Scientist: The design is a 65-residue minibinder against a GGDEF domain-containing protein from an Actinomycetota bacterium.

The target sequence is: MSELIFDELTGLMTPYHFYESAKRLRSWADRKGQPLSLISIRIPFLADDDLVACARSLNSELRGGDLLARMGNFVFVLLLVGDETSAGHLVFRLSHTIKPQLAFESTWLSRDEDISVGLDRLSV

The starting binder is: SIFFDKLEEIMRKALELLPTKSAEELREFLISEMKKHGKLFKYPIEYVKKMSDEEIKKNIKNYFQ

Here is the predicted structure of the unmutated complex.
């Protein structure tokens, strides 16, 4: 069932794994009063090896607790334990560190808001 | 971003051609369209050149998936 959990090409979370992990993280964050933010990452038209390298570079920049998933073939999604300011700092760092040109959008999740509603705001 | 807006336009045209064109015809189409925008697509042109025929067709099919 590794393909159910991890994307075979990039090793990132599948959408299934992301939703399951996000539910658990949301429950924890709500109990702790911690904010959550979503970041969508649009990827340029890349060869498979470059897409894999991009995924690995993004992973190396994350802190423990952050979730990174391949939600579309050229769309990654990041769930960050942090507010809008924290998301902005991360986007700034990723945009200056990661090799291919990427497009980032972020939104914070209000309490009790379905993850899918936040993803819809990002057109994911 | 202007880059991603233009890229999306190009990829939608490529997707329309996918059923009827060979990988080489699609590669040539992508490079030609990208060159219309000067240096904006310098690196995407290189990415397209390095892709295999299988990757070209697969990645056009999958770009919006």
């Amino acid at each position: 069932m590794s393909e159910l959990i991890f994307d075979e090409l990039t090793g990132l979370m599948t959408p299934y794994h992301f939703y399951e992990s996000a539910k658990r993280l949301r429950s924890w964050a709500d109990r702790k009063g911690q904010p959550l933010s979503l970041i969508s990452i649009r990827i340029p038209f890349l060869a498979d090896d470059d897409l894999v390298a991009c995924a690995r570079s993004l992973n190396s920049e994350l802190r423990g607790g952050d979730l990174l998933a391949r939600m579309g073939n050229f769309v990654f999604v990041l769930l960050l334990v942090g507010d809008e300011t924290s998301a902005g700092h991360l986007v700034f760092r990723l945009s200056h560190t990661i090799k291919p040109q990427l497009a980032f959008e972020s939104t914070w999740l209000s309490r009790d808001e379905d993850i899918s509603v936040g993803l819809d705001r990002l057109s994911v | 971003s202007i880059f991603f807006d233009k890229l999306e336009e190009i990829m939608r045209k490529a997707l329309e051609l996918l059923p009827t064109k060979s990988a080489e015809e699609l590669r040539e189409f992508l490079i030609s369209e990208m060159k219309k925008h000067g240096k904006l697509f310098k690196y995407p042109i290189e990415y397209v050149k390095k892709m295999s025929d299988e990757e070209i067709k697969k990645n056009i099919k999958n770009y919006f998936q």

How does it sit?

Colleague: Its four helices gather around a target loop running from Ile43 to Ala47. Binder Met11, Leu30, Val48, Met51, Asn59, Ile60 and Tyr63 surround the target's Phe45, while the first helix covers target Pro44. All structures and outcomes here are computed, with no measurements behind them. Each mutant is built on and compared with the best binder so far, the template.

Scientist: What happens with glutamate 55 to arginine, isoleucine 56 to valine and tyrosine 63 to serine?

Colleague: All lie in helix 4. Glu55 meets target Ala47 and Asp48, Ile56 grazes target Phe45, and Tyr63 rests against target Phe45 and Phe74 while hydrogen bonding to the Ile43 backbone. Predicted binding is far weaker, and no reliable pose emerges. Losing the tyrosine ring is one plausible cause.

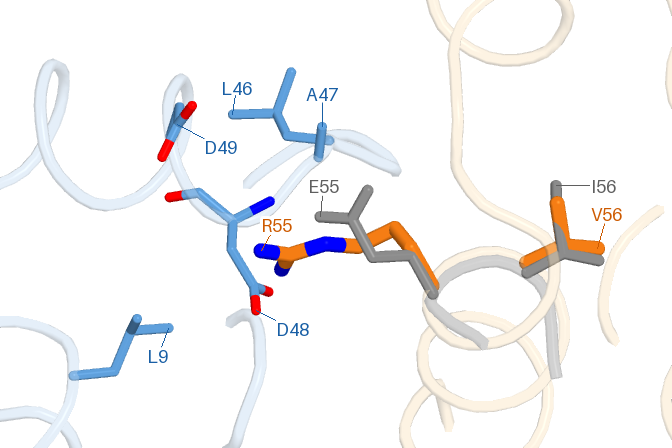
Glutamate 55 to arginine and isoleucine 56 to valine are overlaid on the template pose near target Ala47 and Asp48, with old side chains gray, new ones orange and target residues blue. Only one of the repeated predictions is pictured each time, with dashes for its possible hydrogen bonds; the text counts only contacts that most of the models share.

Scientist: And valine 48 to isoleucine, glutamate 55 to valine and tyrosine 63 to leucine?

Colleague: Val48, in helix 3, shares target Phe45 with Tyr63, and Glu55 bonds to the target's Asp48 backbone. This mutant ranks far lower, its placement uncertain. Leucine is hydrophobic but cannot supply tyrosine's hydrogen bond, which may contribute.

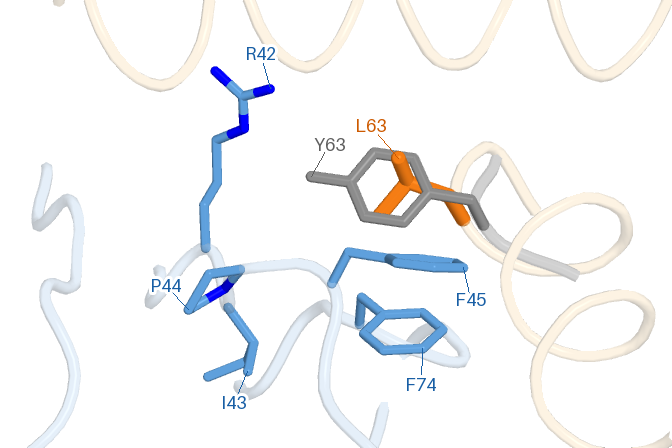
Tyrosine 63 to leucine is overlaid on the template pose beside target Ile43, Phe45 and Phe74.

Scientist: What about phenylalanine 3 to lysine with tyrosine 47 to lysine?

Colleague: Phe3, in helix 1, lies against target Pro44 and Gln101, and Tyr47, in helix 3, against target Leu46. Computed binding goes down sharply, leaving no dependable pose. Two flexible, charged side chains probably cover this largely nonpolar surface less well than two rings.

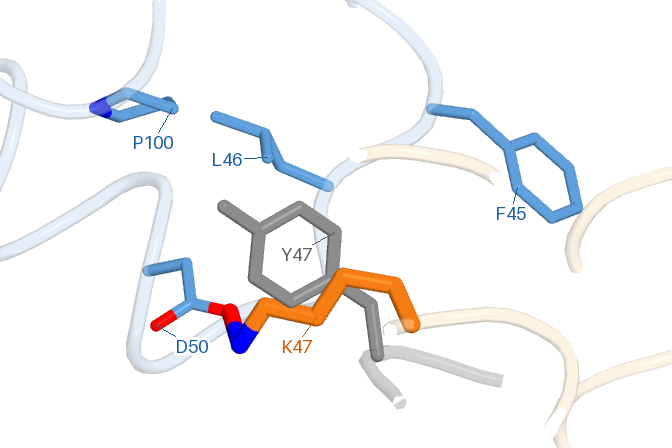
Tyrosine 47 to lysine is shown near target Phe45, Leu46 and Asp50.

Scientist: Suppose we take methionine 51 to phenylalanine, glutamate 55 to arginine and tyrosine 63 to phenylalanine?

Colleague: Met51 reaches from a binder loop across target Phe45, Leu46 and Ala47, while Glu55 and Tyr63 both bond to target backbone. The set is predicted to weaken binding greatly, and the pose is unresolved. The missing hydroxyl, a rigid ring at 51 or the long arginine could each be responsible.

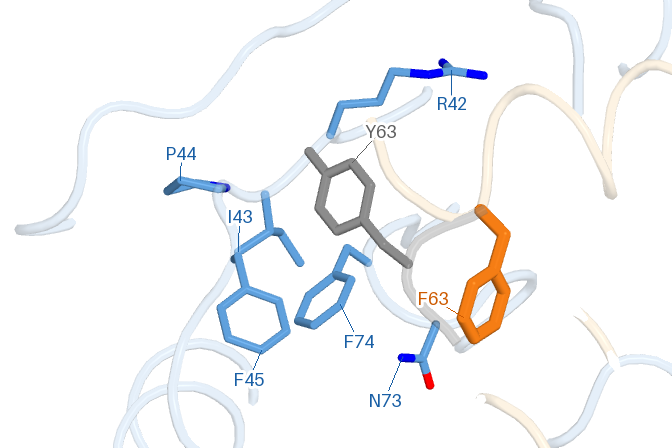
Tyrosine 63 to phenylalanine appears beside target Ile43, Phe45 and Phe74.

Scientist: How do asparagine 59 to arginine and asparagine 62 to alanine fare?

Colleague: In helix 4, Asn59 touches target Phe45 and Phe74 and bonds to the Leu46 backbone, while Asn62 engages target Asn73. The pair ranks far lower, without a trustworthy pose. Arginine may be too long for the space at 59, and alanine offers less packing surface.

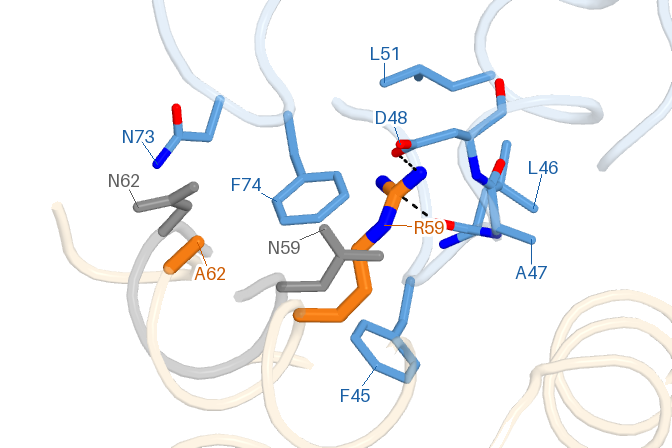
Asparagine 59 to arginine and asparagine 62 to alanine are shown with target Phe45, Leu46, Asn73 and Phe74.

Scientist: And phenylalanine 4 to serine with leucine 7 to threonine?

Colleague: Phe4 bridges two target stretches, Arg42 to Pro44 and Gln101 to Ala103, and Leu7 joins it on Pro44. Predicted binding is much weaker, and the binder cannot be placed reliably. Small polar residues presumably leave that broad patch uncovered.

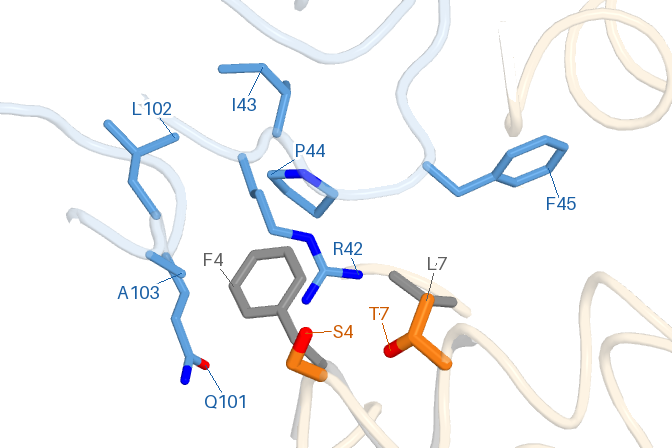
Phenylalanine 4 to serine and leucine 7 to threonine are overlaid on the template pose near target Arg42, Pro44 and Ala103.

Scientist: What of phenylalanine 4 to tyrosine, lysine 58 to serine and asparagine 62 to phenylalanine?

Colleague: Phe4 covers that same patch, Lys58 in helix 4 forms a salt bridge with target Asp48, and Asn62 meets target Asn73. Computed binding goes down steeply. The binder adopts a different pose, with Tyr4 against target Leu46 and Ala47, hydrogen bonding to the Ala47 backbone and Asp50. Neither Ser58 nor Phe62 keeps a lasting contact, so the new bonds apparently cannot replace the original arrangement.

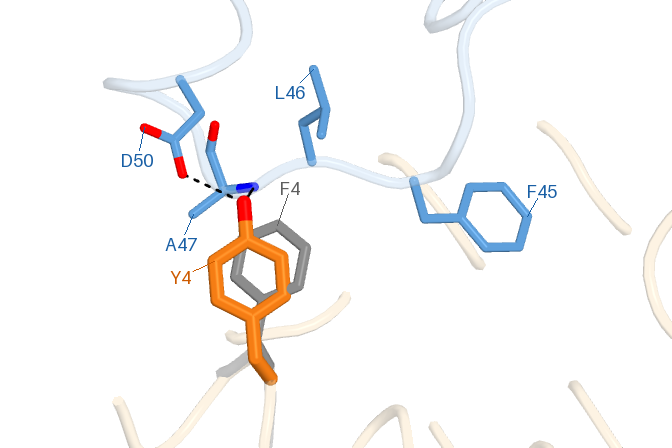
Phenylalanine 4 to tyrosine is shown near target Leu46, Ala47 and Asp50, with the old binder overlaid on the new pose.

Scientist: How about leucine 30 to tyrosine, lysine 50 to alanine and glutamate 55 to tyrosine?

Colleague: Leu30 reaches target Phe45 from helix 2. Lys50 and Glu55 both touch target Ala47, and the lysine pairs with target Asp50. The mutant ranks far lower and has no clear pose. Crowding by the rings or loss of the salt bridge could explain it.

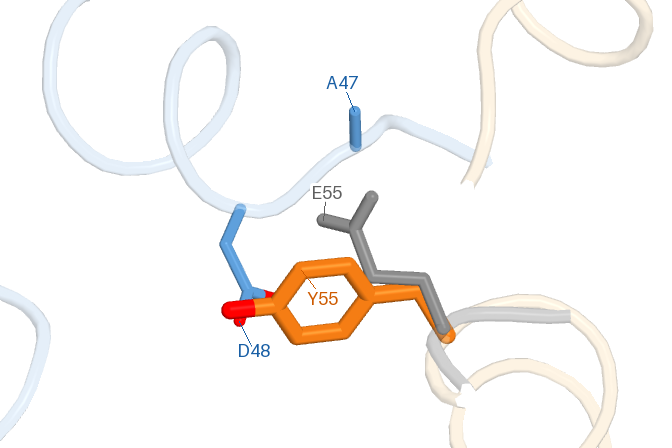
Glutamate 55 to tyrosine is overlaid on the template pose beside target Ala47 and Asp48.

Scientist: And phenylalanine 3 to histidine with glutamine 65 to asparagine?

Colleague: Phe3 covers target Pro44 and Gln101, and Gln65, at the binder's end, hydrogen bonds to target Asn73. These are predicted to weaken binding greatly, with placement left uncertain. Since Gln65 bonds through its backbone, I lean toward the more polar ring at 3 as the cause, though neither substitution is isolated.

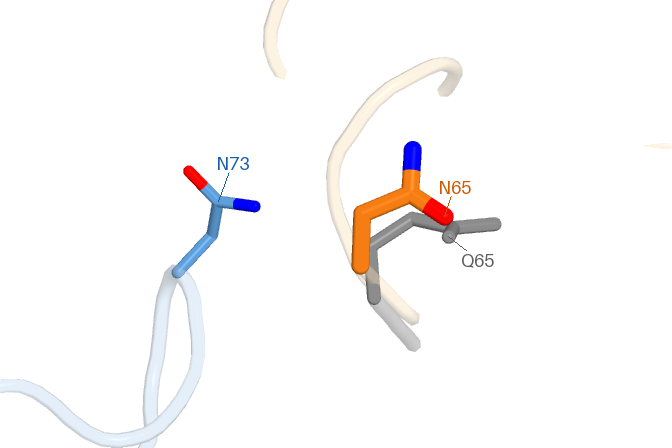
Glutamine 65 to asparagine is shown beside target Asn73.

Scientist: What do glutamate 9 to serine and tyrosine 43 to glutamate do?

Colleague: Neither Glu9 in helix 1 nor Tyr43 in helix 3 touches the target consistently. Predicted binding is stronger, and this mutant becomes the template. Ser9 has no lasting contact, and Glu43 only brushes target Lys99. Charge attraction may help, but the contacts do not really explain the gain.

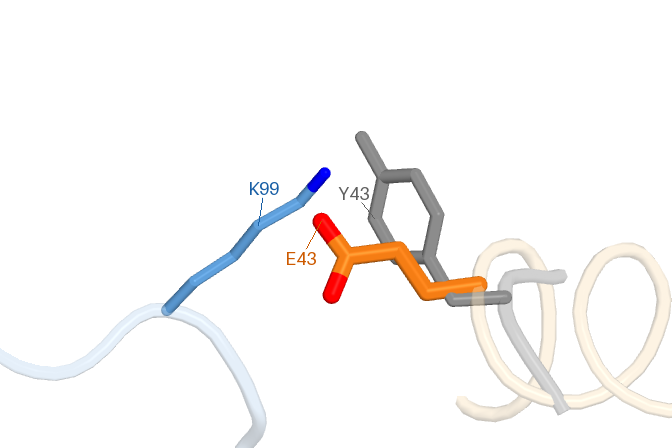
Tyrosine 43 to glutamate is shown near target Lys99.

Scientist: Then serine 1 to glutamine, phenylalanine 4 to threonine and methionine 51 to phenylalanine?

Colleague: Ser1 grazes target Gln101, Phe4 fills the patch beside target Pro44, and Met51 spans target Phe45 to Ala47. Computed binding goes far down, with no convincing pose. Threonine is probably too small to replace the ring, although the phenylalanine at 51 may also interfere.

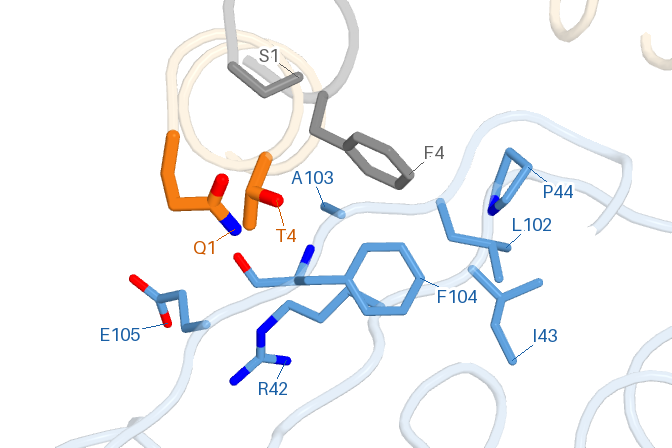
Phenylalanine 4 to threonine and serine 1 to glutamine appear with target Arg42, Pro44 and Ala103.

Scientist: What about phenylalanine 3 to tyrosine, asparagine 59 to glutamine and phenylalanine 64 to leucine?

Colleague: Phe3 touches target Pro44 and Gln101, Asn59 meets target Phe45, Phe74 and the Leu46 backbone, and Phe64, in the binder's tail, has no regular partner. The mutant ranks higher, and all three substitutions carry forward. Gln59 keeps the asparagine's contacts and adds a hydrogen bond to target Asp48, so its extra reach plausibly helps. Binder Tyr3 keeps only target Gln101, and Tyr63 gains target Pro44. Packing is lost between Phe4 and target Gln101, and between Glu55 and target Asp48.

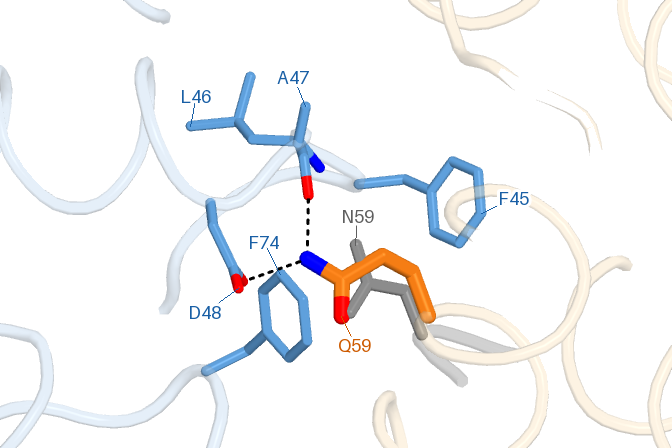
Asparagine 59 to glutamine is shown among target Phe45, Leu46, Asp48 and Phe74.

Scientist: And phenylalanine 4 to leucine with glutamate 43 to aspartate?

Colleague: Phe4 still bridges both target stretches, while Glu43 skims target Lys99 to Gln101. Predicted binding is far weaker. Leu4 holds only target Arg42, and Asp43 stays marginal. Binder Leu7 and Tyr63 lose target Pro44, though Tyr3 gains target Ala103. This suggests that position 4 needs a broad ring as well as hydrophobicity.

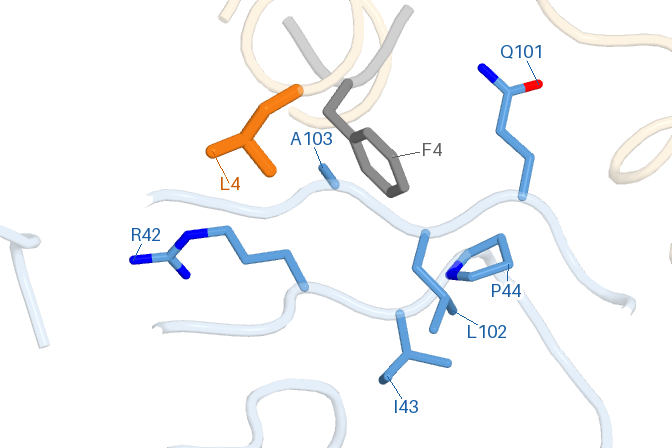
Phenylalanine 4 to leucine is shown with target Arg42, Pro44, Leu102 and Ala103.

Scientist: How do leucine 30 to isoleucine, tyrosine 47 to arginine and glutamate 55 to asparagine fare?

Colleague: Leu30 touches target Phe45, Tyr47 touches target Leu46, and Glu55 now only grazes target Ala47 and Asp48. Together they are predicted to strengthen binding, giving a new template. Ile30 and Arg47 keep those partners, while Asn55 settles against Ala47 and Asp48 and bonds to the latter's backbone. Binder Leu7 gains target Phe45 and Lys58 adds packing against target Asp48, but Met51 loses target Leu46. Removing a negative charge beside that aspartate may be part of the benefit.

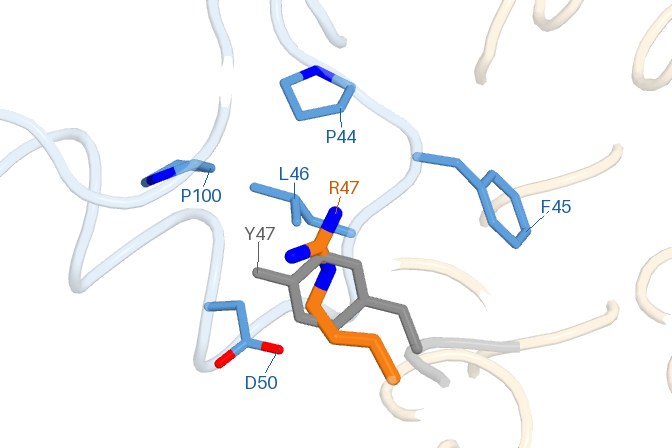
Tyrosine 47 to arginine is shown near target Phe45, Leu46 and Asp50.

Scientist: What of leucine 7 to phenylalanine, glutamine 59 to phenylalanine and glutamine 65 to asparagine?

Colleague: Leu7 lies on target Pro44 and Phe45, Gln59 bonds to target Leu46 and Asp48, and Gln65 to target Asn73. The result ranks far lower and lacks a reliable pose. A phenyl ring cannot make the side-chain hydrogen bonds of Gln59, and the added bulk may crowd the target loop.

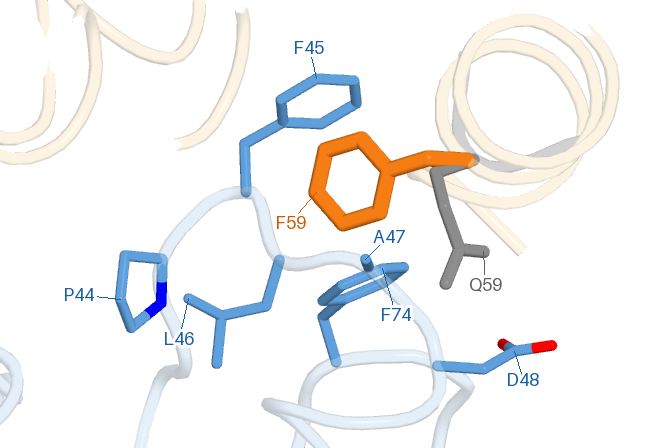
Glutamine 59 to phenylalanine is overlaid on the template pose near target Phe45, Leu46, Asp48 and Phe74.

Scientist: And leucine 7 to tryptophan, glutamate 8 to glutamine and lysine 58 to isoleucine?

Colleague: Leu7 touches target Pro44 and Phe45, while Glu8 and Lys58 form salt bridges with target Arg42 and Asp48, respectively. Computed binding goes down heavily, and the pose is uncertain. Removing both charges could do that, as could forcing tryptophan into a leucine's space.

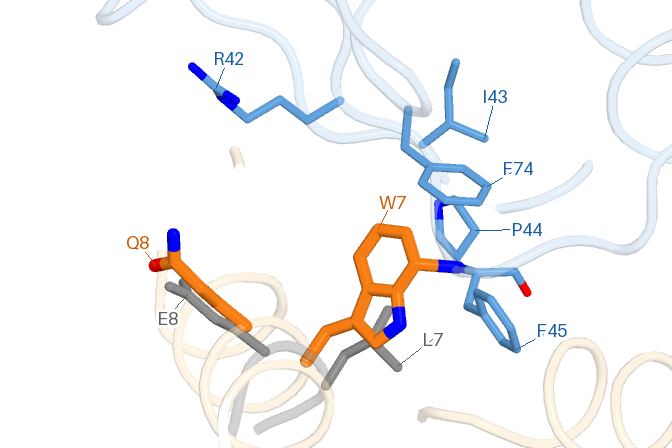
Leucine 7 to tryptophan and glutamate 8 to glutamine appear beside target Arg42, Pro44 and Phe45.

Scientist: What happens with phenylalanine 4 to tyrosine and glutamate 43 to aspartate?

Colleague: Phe4 occupies its usual patch by target Pro44 and Ala103, and Glu43 has no persistent contact in this template. Predicted binding is much weaker, with no dependable placement. The likelier cause is a hydroxyl that the patch cannot accommodate, though an effect of the aspartate is not excluded.

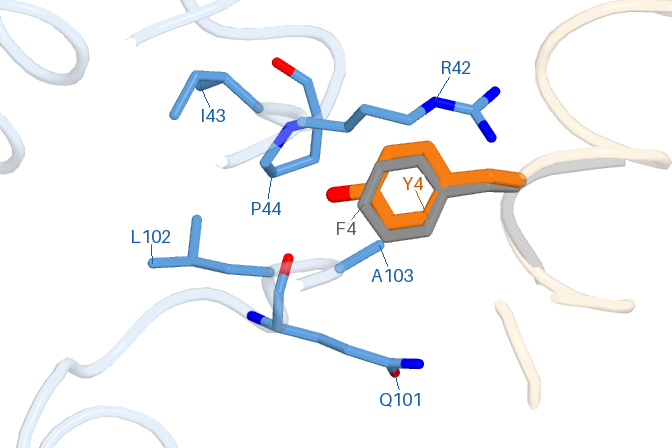
Phenylalanine 4 to tyrosine is overlaid on the template pose among target Arg42, Pro44, Gln101 and Ala103.

Scientist: And isoleucine 30 to leucine, asparagine 55 to serine and isoleucine 56 to leucine?

Colleague: Ile30 rests on target Phe45, which Ile56 just grazes, and Asn55 holds target Ala47 and Asp48. Predicted binding is essentially unchanged, so the template stays. Leu30 and Leu56 both press against target Phe45, and Arg47 bonds to its backbone. Ser55 only brushes target Ala47, while Leu7 and Lys58 lose their packing against target Phe45 and Asp48, respectively. The gains and losses seem to cancel.

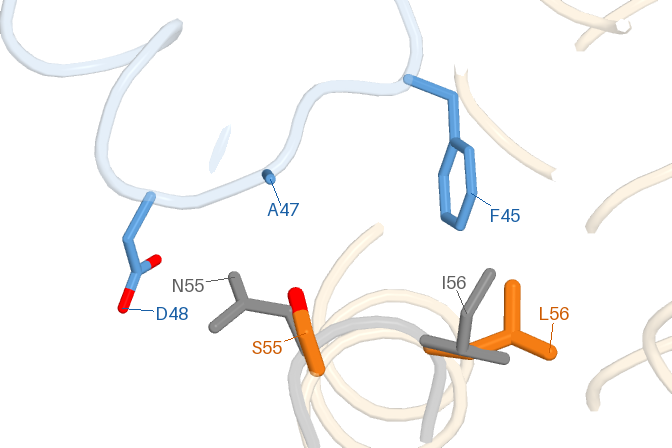
Asparagine 55 to serine and isoleucine 56 to leucine are shown with target Phe45, Ala47 and Asp48.

Scientist: Which design is best overall?

Colleague: The current template, which carries Tyr3, Ser9, Ile30, Glu43, Arg47, Asn55, Gln59 and Leu64. It ranks far higher than the start, with a confidently predicted interface.

Its sequence is: SIYFDKLESIMRKALELLPTKSAEELREFIISEMKKHGKLFKEPIERVKKMSDENIKKQIKNYLQ

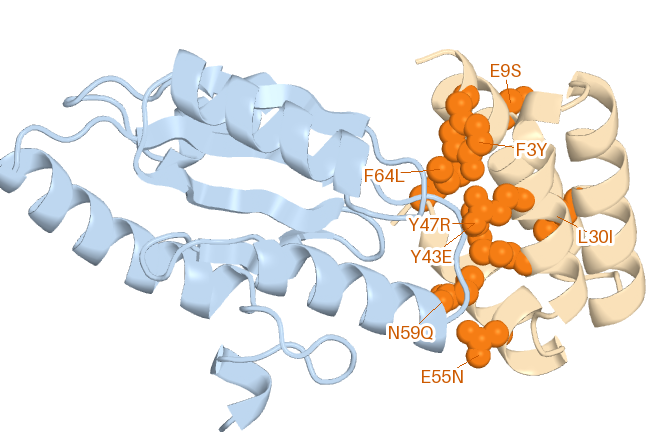
The whole final complex is shown with the target pale blue, the binder pale orange and side chains that differ from the start as orange spheres.

Scientist: So what does this target want from a binder?

Colleague: The predictions favor a close nonpolar fit around target Pro44 and Phe45, supplied by binder Leu7, Met11, Val48, Met51, Ile60 and either leucine or isoleucine at 30. They favor phenylalanine at binder position 4, phenylalanine or tyrosine at 3, and tyrosine at 63 for its ring and its bond to target backbone. Near target Asp48, they prefer neutral hydrogen-bonding residues, Gln59 and Asn55, alongside positive Lys58. Binder Glu8 pairs with target Arg42, and the binder's backbone at 62 and 65 holds target Asn73.

They disfavor mutants that shrink or hydroxylate Phe4, replace Tyr63, put bulky side chains at 7, 30, 51, 55 or 59, or remove the salt-bridging charges. Because the substitutions come in groups, each preference at a single position remains an inference.